Q: The target is a cysteine proteinase inhibitor from Mesangiospermae, possibly one domain of it: MAEANGERPARKLGGVRDAPAGRENDLEAIELARFAIAEHNSKTNAMLEFERLVKVRQQVVAGTMHHFTVEVKEAGGAKKLYEAKVWEKVWENFKQLQSFEPVGDAAAA

The starting nanobody, numbered sequentially along its chain, is: QVQLQESGGGLVQAGGSLRLSCVASGRDFSTMQMVWFRQAPGKERKFVAAILHTQTVYAESVKGRFTISRDNAKNTVHLQMNSLKPEDTAVYYCHSSKVFRKEQYWGKGTQVTVSS

Here is the predicted structure of the unmutated complex.
Amino acid sequence: MAEANGERPARKLGGVRDAPAGRENDLEAIELARFAIAEHNSKTNAMLEFERLVKVRQQVVAGTMHHFTVEVKEAGGAKKLYEAKVWEKVWENFKQLQSFEPVGDAAAA
Amino acid sequence: QVQLQESGGGLVQAGGSLRLSCVASGRDFSTMQMVWFRQAPGKERKFVAAILHTQTVYAESVKGRFTISRDNAKNTVHLQMNSLKPEDTAVYYCHSSKVFRKEQYWGKGTQVTVSS
Repeated sequence: MAEANGERPARKLGGVRDAPAGRENDLEAIELARFAIAEHNSKTNAMLEFERLVKVRQQVVAGTMHHFTVEVKEAGGAKKLYEAKVWEKVWENFKQLQSFEPVGDAAAA
Repeated sequence: QVQLQESGGGLVQAGGSLRLSCVASGRDFSTMQMVWFRQAPGKERKFVAAILHTQTVYAESVKGRFTISRDNAKNTVHLQMNSLKPEDTAVYYCHSSKVFRKEQYWGKGTQVTVSS
């Protein structure tokens, strides 16, 4: 979808970096993580519940690509980790969920 | 509160070079994402280049010709523009924001005019 209009997140340069310490407790970061879960639920008819923001990483693009590791509760009560990628362009008040994928415990370490 | 002031614009012939600077007032410069945009007459403001910490990204139209850099000791971001083309003619704006904050700041712009 983003590729069709000729504008897309920039090619990765230098890789994804950890956010400054404490960003996992930042209310605005948590708000974006909750947005990612809500978007995923809407698109897939899932009922994941936010539990905590485990990890924040960032990548410079045209804007920012946020990489959130979130703990969610699935229907039935099981807790799982997912990685959400959210593309944000602050100057346009734009945010978009790019991917939402399960991760294993080893990847979270 | 952050204030941004651009400088270094001017008139240059095609193939020439200019170096833009944007000086930021305020604290925490080293943690800010700094972005250059440009706006040609009658067109929307377009992304040119961004820097966060040491990572950089460029619009495809300027890749290989423009280089963004920052000097945290001087609260300054630069845009080195080489091999300039008439299509680079625009007002260039400096933009800053803190990651995960809604606050953002814009400079007043500096005119770059590239003649044939």

A: Every structure and every effect on binding discussed here comes from computed models of the complex, not from measurement.

Q: What does Val57→Ile do in the binder's CDR2?

A: Predicted affinity falls. Neither version settles into a reliable position on the target, so contacts cannot explain the cost of the extra carbon. The starting design remains the baseline.

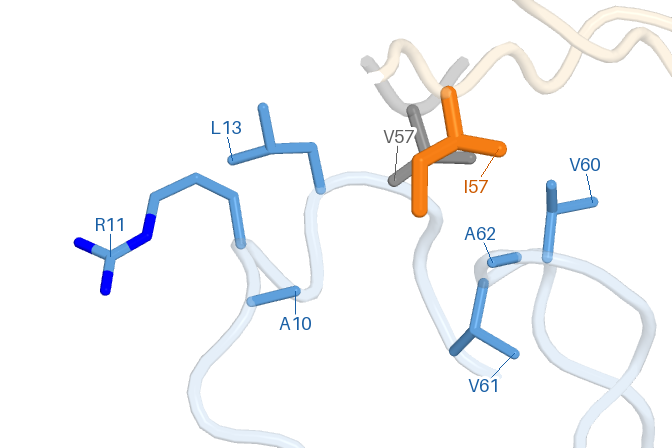
Val57→Ile is shown near target Leu13, Val60 and Val61, with the old side chain gray, the new one orange and target residues blue. Each close-up shows one of several predicted models, with close polar atoms joined by dashes; only those that persist from model to model count as bonds in the text.

Q: What about Thr54→Ser in CDR2 with Lys102→Leu in CDR3?

A: The modelled interaction gets weaker, and both are dropped. The pair removes a methyl group and a positive charge, but the binder's placement is too uncertain, before and after, to say which matters.

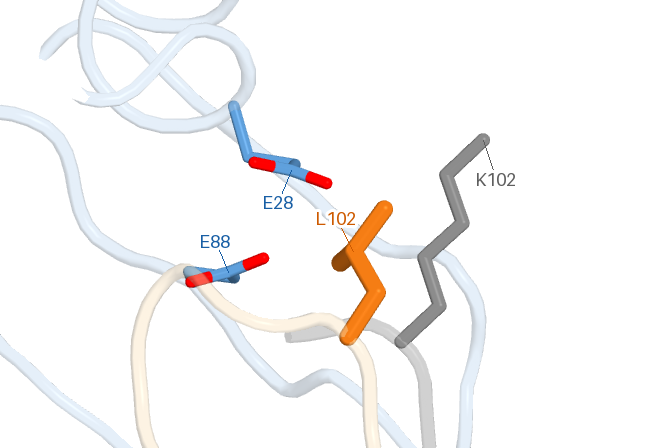
Lys102→Leu appears with target Glu28 and Glu88.

Q: And Ala50→Val with Thr56→Leu, both in CDR2?

A: Predicted affinity is about the same, so the baseline stays. Contacts do emerge where none could be assigned: Val50 rests against target Val60, and Leu56 grazes target Arg11. They bring no clear gain.

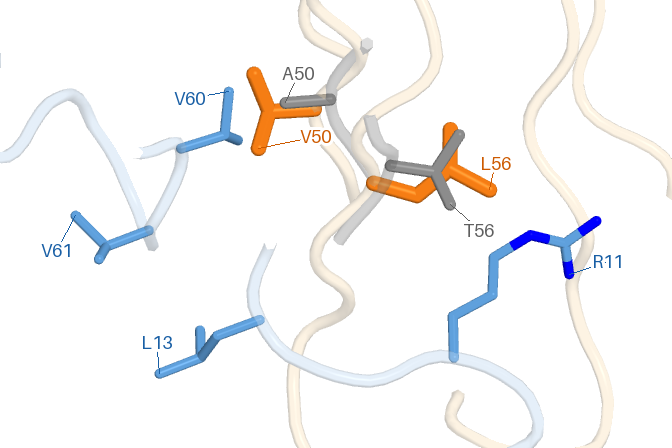
Ala50→Val and Thr56→Leu are drawn with target Arg11, Leu13, Val60 and Val61.

Q: How does Gln33→Met in CDR1 fare with Ser97→Tyr in CDR3?

A: The modelled interface improves greatly, and this becomes the baseline. The previously uncertain placement is now defined, with Met33 against target Val60 and Tyr97 against target Val90 and Trp91. A flexible nonpolar chain and an aromatic ring probably cover these hydrophobic residues better than polar glutamine and serine, though this step cannot divide the credit.

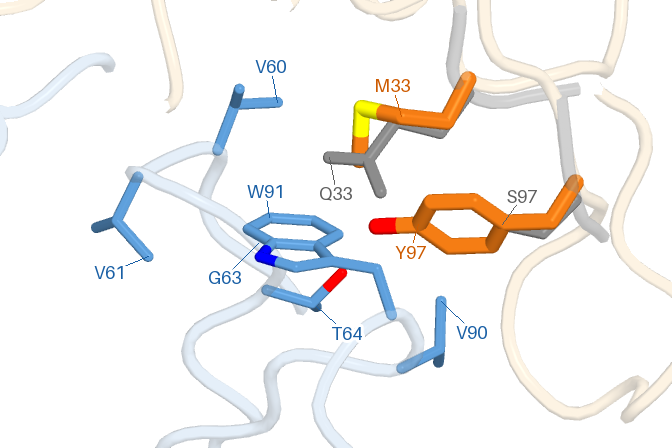
Gln33→Met and Ser97→Tyr are shown with target Val60, Val90 and Trp91.

Q: What happens with Tyr58→Val in the binder's CDR2?

A: Predicted affinity rises, and the mutation is carried forward. Tyr58 makes a backbone-to-backbone hydrogen bond with target Ala10, whereas valine has no persistent contact. That loss does not explain the gain.

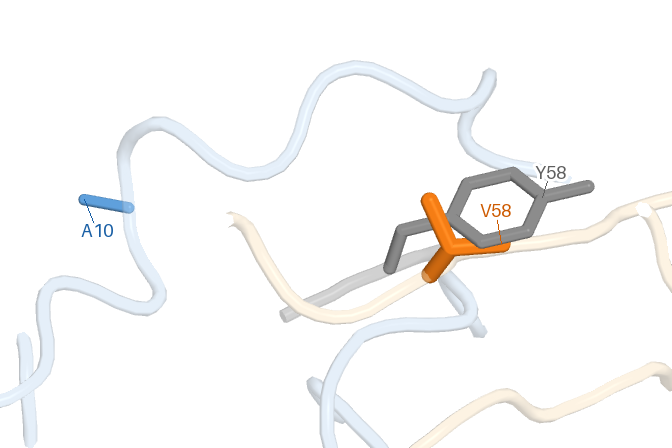
Tyr58→Val appears beside target Ala10.

Q: What about His95→Asp and Val99→Ile in CDR3?

A: The pair is expected to hurt badly and is discarded. In the baseline, His95 lies against target Trp91, while Val99 brushes target Gln58, Thr64 and His66. Afterwards the binder cannot be placed reliably. Trading a ring for a short, charged side chain beside tryptophan may be costly, but isoleucine could also contribute.

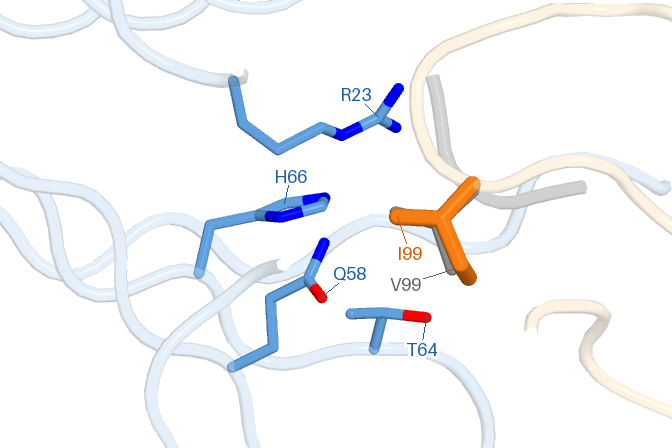
Val99→Ile is drawn with target Arg23, Gln58, Thr64 and His66.

Q: And Ala50→Met in CDR2 with Tyr97→Leu in CDR3?

A: Predicted affinity falls sharply, so the baseline holds. Ala50's light touch on target Val60 and Val61 and Tyr97's packing against target Val90 and Trp91 give way to an uncertain arrangement. Methionine may crowd its site, and leucine may be a poor substitute for a flat ring.

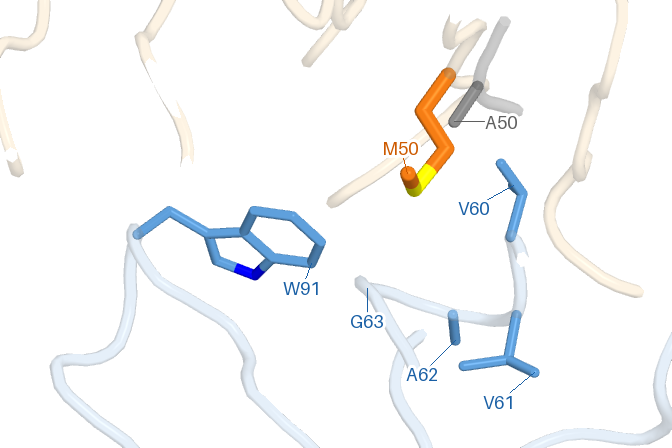
Ala50→Met is shown with target Val60, Val61, Ala62 and Trp91.

Q: What do Tyr97→Thr and Phe100→Tyr do in CDR3?

A: The modelled interface deteriorates severely, and neither is kept. Phe100 nestles among target Ala29, Leu32, Val56, His66 and Phe68, along with Arg23 and Glu28. Tyrosine retains only Arg23, perhaps because its hydroxyl suits this largely nonpolar pocket poorly. The shorter Thr97 loses target Trp91 and just reaches Val90. Binder Met33 also moves from target Val60 to Gly63, and binder Leu52 picks up target Gln58, suggesting a wider shift.

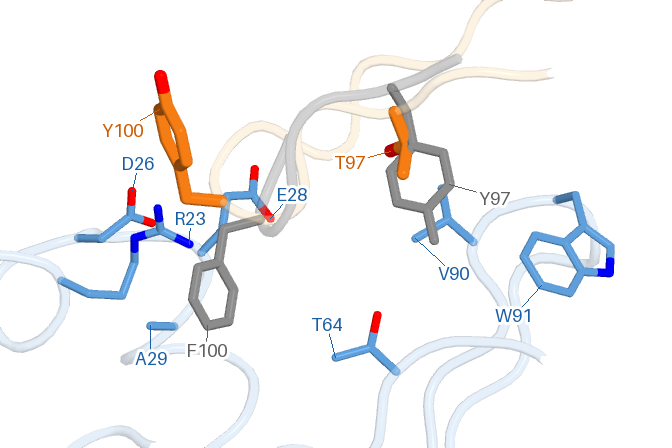
Tyr97→Thr and Phe100→Tyr appear with target Arg23, Ala29, Val90 and Trp91.

Q: What about Tyr97→Lys with Phe100→Gln?

A: The modelled interaction becomes much weaker, leaving the baseline in place. Both rings are gone, one from target Val90 and Trp91 and one from the pocket, and no dependable arrangement remains. Flexible charged or polar side chains probably cover those surfaces poorly.

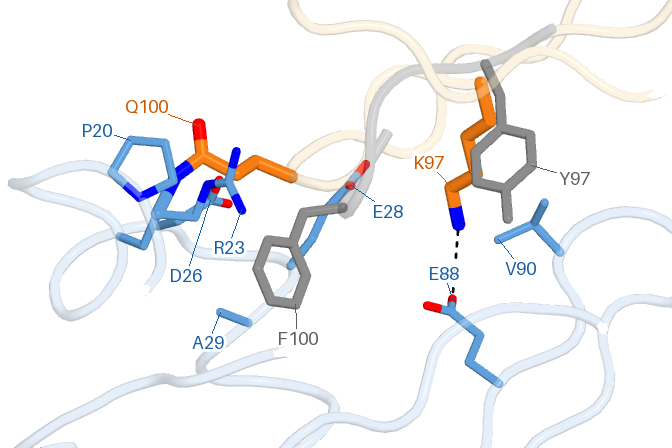
Tyr97→Lys and Phe100→Gln are drawn with target Arg23, Glu28, Glu88 and Val90.

Q: How does Leu52→Val in CDR2 fare with Phe100→Ile in CDR3?

A: There is a large fall in predicted affinity, and the pair is dropped. Leu52 normally leans on target Val60 while Phe100 fills the pocket, but this variant has no trustworthy placement. Both replacements are hydrophobic, so reach and shape seem to matter too.

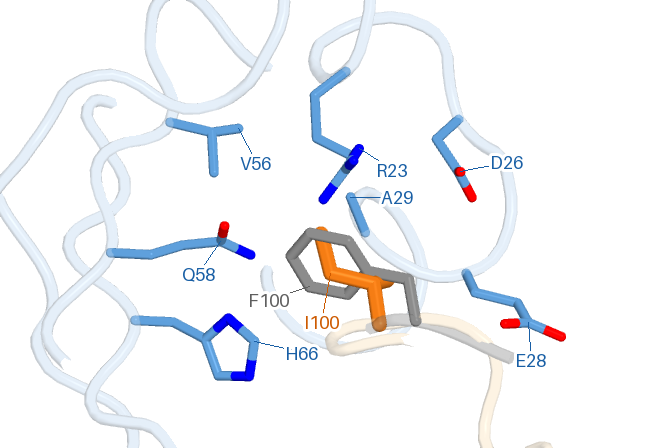
Phe100→Ile is shown with target Arg23, Ala29, Val56 and His66.

Q: And Asp28→Gly in the binder's CDR1?

A: The modelled interaction is essentially unchanged, and the baseline keeps aspartate. Neither residue makes lasting contact with the target, which fits the lack of effect.

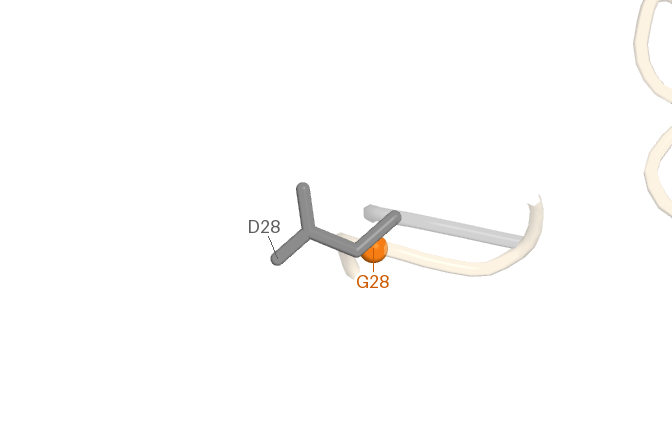
Asp28→Gly is shown with no target residue near enough to draw.

Q: What follows from Val57→Ile in CDR2 with Phe100→Tyr in CDR3?

A: Predicted affinity falls steeply, so both are rejected. Val57 contacts target Val60 and Val61, while isoleucine keeps only Val61. Tyr100 holds most of the pocket, losing target Glu28 but hydrogen bonding to target His66, and binder Tyr97 gains a hydrogen bond to target Thr64. The new bonds apparently fail to repay the lost packing or the cost of burying a hydroxyl.

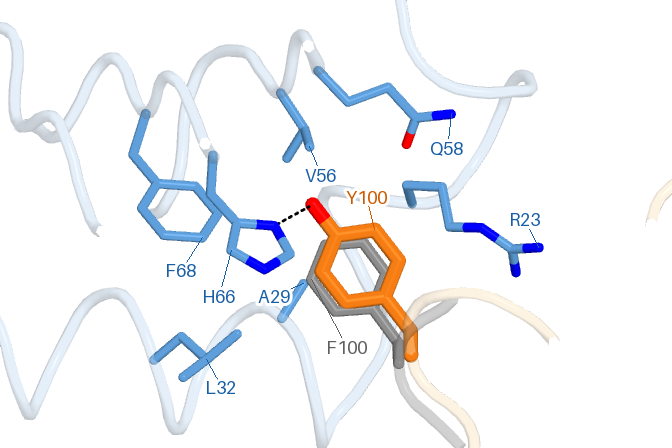
Phe100→Tyr appears among target Ala29, Leu32, Val56, His66 and Phe68.

Q: What if Phe100→Tyr comes with Ala50→Val instead?

A: This is expected to hurt greatly, and the baseline stands. Tyr100 again hydrogen bonds to target His66, but loses target Glu28 and Phe68, while binder Lys102 now meets that glutamate. Val50 presses on target Val60, which alanine only skims, and binder Met33 loses its contact there. Either mutation could be responsible.

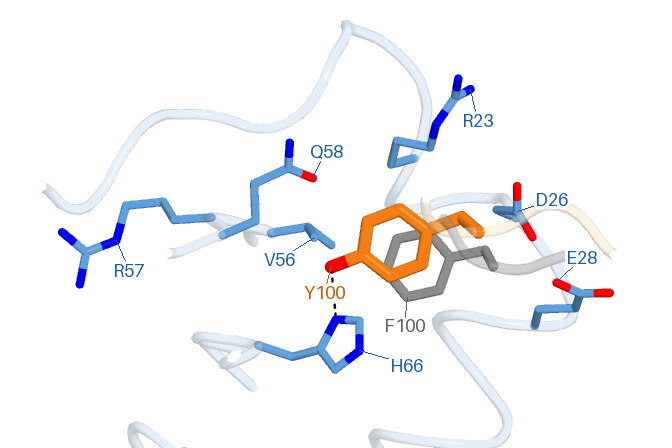
Phe100→Tyr is drawn with target Arg23, Glu28, Val56 and His66.

Q: What about Met33→Ser in CDR1 and Leu52→Ile in CDR2?

A: The modelled interaction gets far weaker, and neither goes forward. Both original residues touch target Val60. Isoleucine still does, but serine has no stable contact. Losing methionine's nonpolar reach is a plausible cause, although this step does not isolate it.

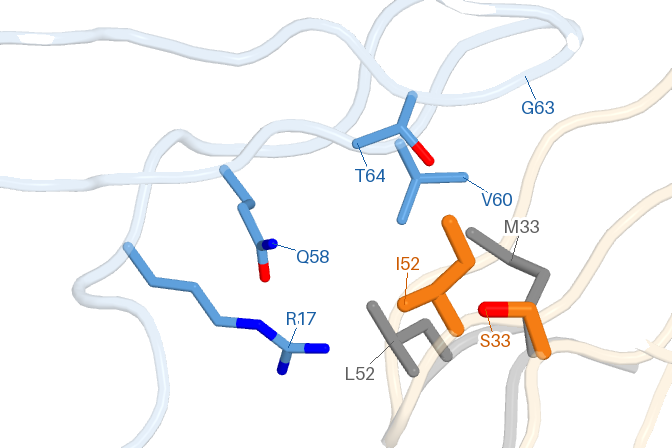
Met33→Ser and Leu52→Ile are shown with target Arg17, Gln58, Val60 and Gly63.

Q: And Tyr97→Arg with Arg101→Tyr in CDR3?

A: The modelled interface deteriorates sharply, so the swap is discarded. It removes the ring against target Val90 and Trp91 as well as Arg101's salt bridge to target Asp26, and the binder's position becomes uncertain. Ring and charge probably each need their own partners.

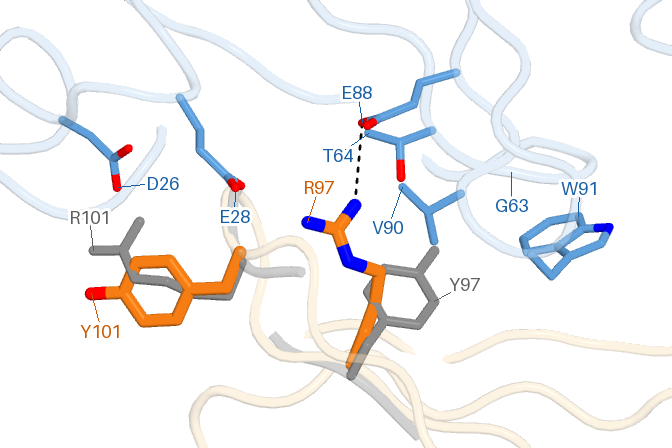
Tyr97→Arg and Arg101→Tyr appear with target Asp26, Glu28, Val90 and Trp91.

Q: What does Arg101→His do alone?

A: It is expected to hurt, and arginine stays. The salt bridge to target Asp26 is replaced by a glancing contact with target Glu28. Histidine is shorter and mostly uncharged at neutral pH, which likely makes it a poorer partner for this acidic patch.

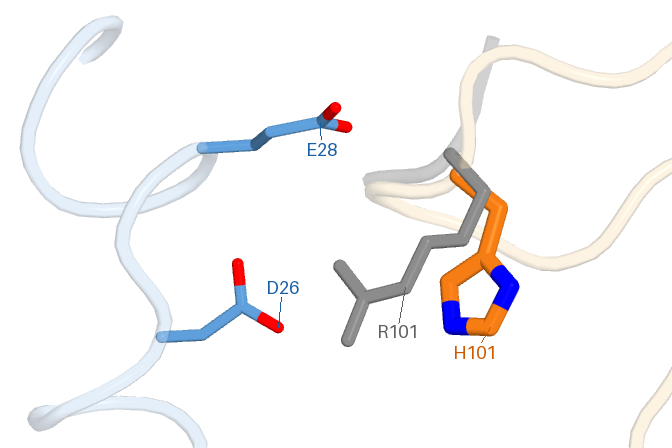
Arg101→His is drawn beside target Asp26 and Glu28.

Q: How about Ala50→Leu in CDR2?

A: Predicted affinity falls a long way, so alanine is retained. Instead of skimming target Val60 and Val61, the residue now presses on target Ala62. Binder Met33 loses target Val60, and the binder's framework Phe47 loses target Trp91. The added bulk seems to pry neighbouring contacts apart.

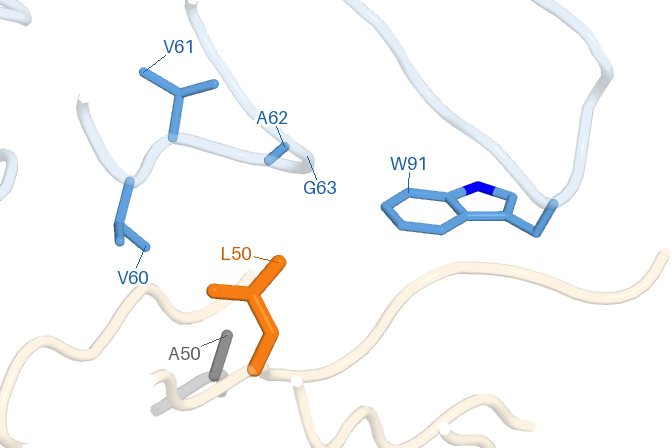
Ala50→Leu is shown with target Val60, Val61, Ala62 and Trp91.

Q: What about Val57→Ala in CDR2 with Glu103→Pro in CDR3?

A: The modelled interaction gets stronger, and both join the baseline. Ala57 keeps target Val60 and Val61 and adds target Leu13, perhaps because a smaller residue allows a closer approach. Neither Glu103 nor Pro103 contacts the target consistently, but proline might stiffen the loop, so the credit cannot be assigned.

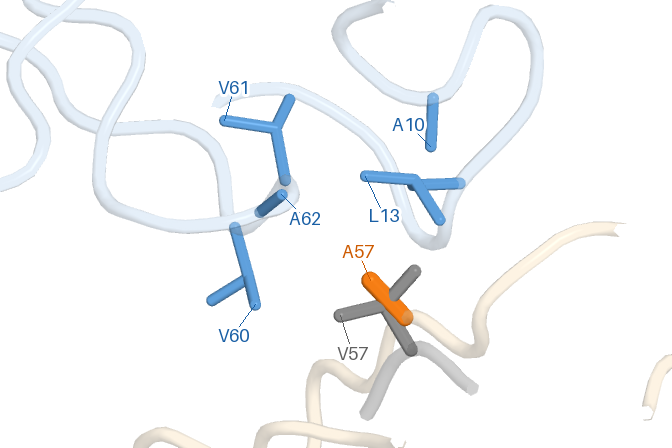
Val57→Ala appears with target Leu13, Val60 and Val61.

Q: Which design comes out best overall?

A: The one carrying Gln33→Met, Val57→Ala, Tyr58→Val, Ser97→Tyr and Glu103→Pro, with predicted affinity far above the start and a confidently modelled interface. Its sequence is: QVQLQESGGGLVQAGGSLRLSCVASGRDFSTMMMVWFRQAPGKERKFVAAILHTQTAVAESVKGRFTISRDNAKNTVHLQMNSLKPEDTAVYYCHSYKVFRKPQYWGKGTQVTVSS

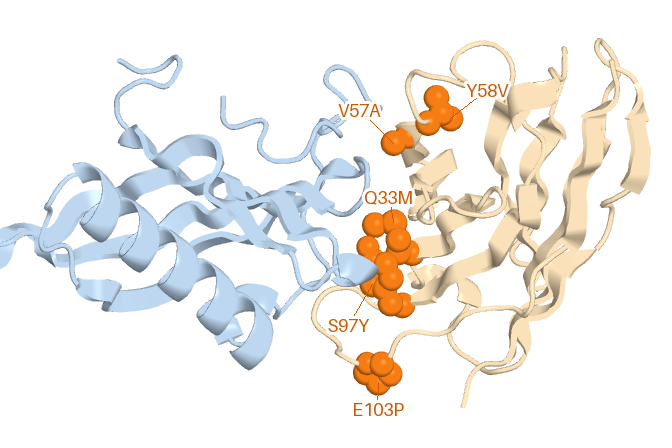
The final complex shows the target in pale blue and the binder in pale orange, with side chains that differ from the start as orange spheres.

Q: What does this target want from a binder?

A: The predictions favor well-fitted hydrophobic packing. Binder Phe100 fills the pocket around target Leu32, Val56 and Phe68. Binder Tyr97 covers target Val90 and Trp91, and binder His95 and framework Phe37, Phe47 and Trp106 also gather around that tryptophan. Binder Met33, Leu52 and a small Ala57 meet target Val60.

Among polar contacts, the models favor a positive Arg101 facing target Asp26. They also show hydrogen bonds from binder Thr54 to target Arg17 and from binder Gln104 to the backbone of target Val90.

On the binder, the predictions argue against bulk at position 50, isoleucine at 57 and losing the charge at 101. They also favor keeping Met33, His95, Tyr97 and Phe100, although replacements for these appear only in paired mutations. Even tyrosine at 100, which can add a hydrogen bond, accompanies a large fall in predicted affinity every time.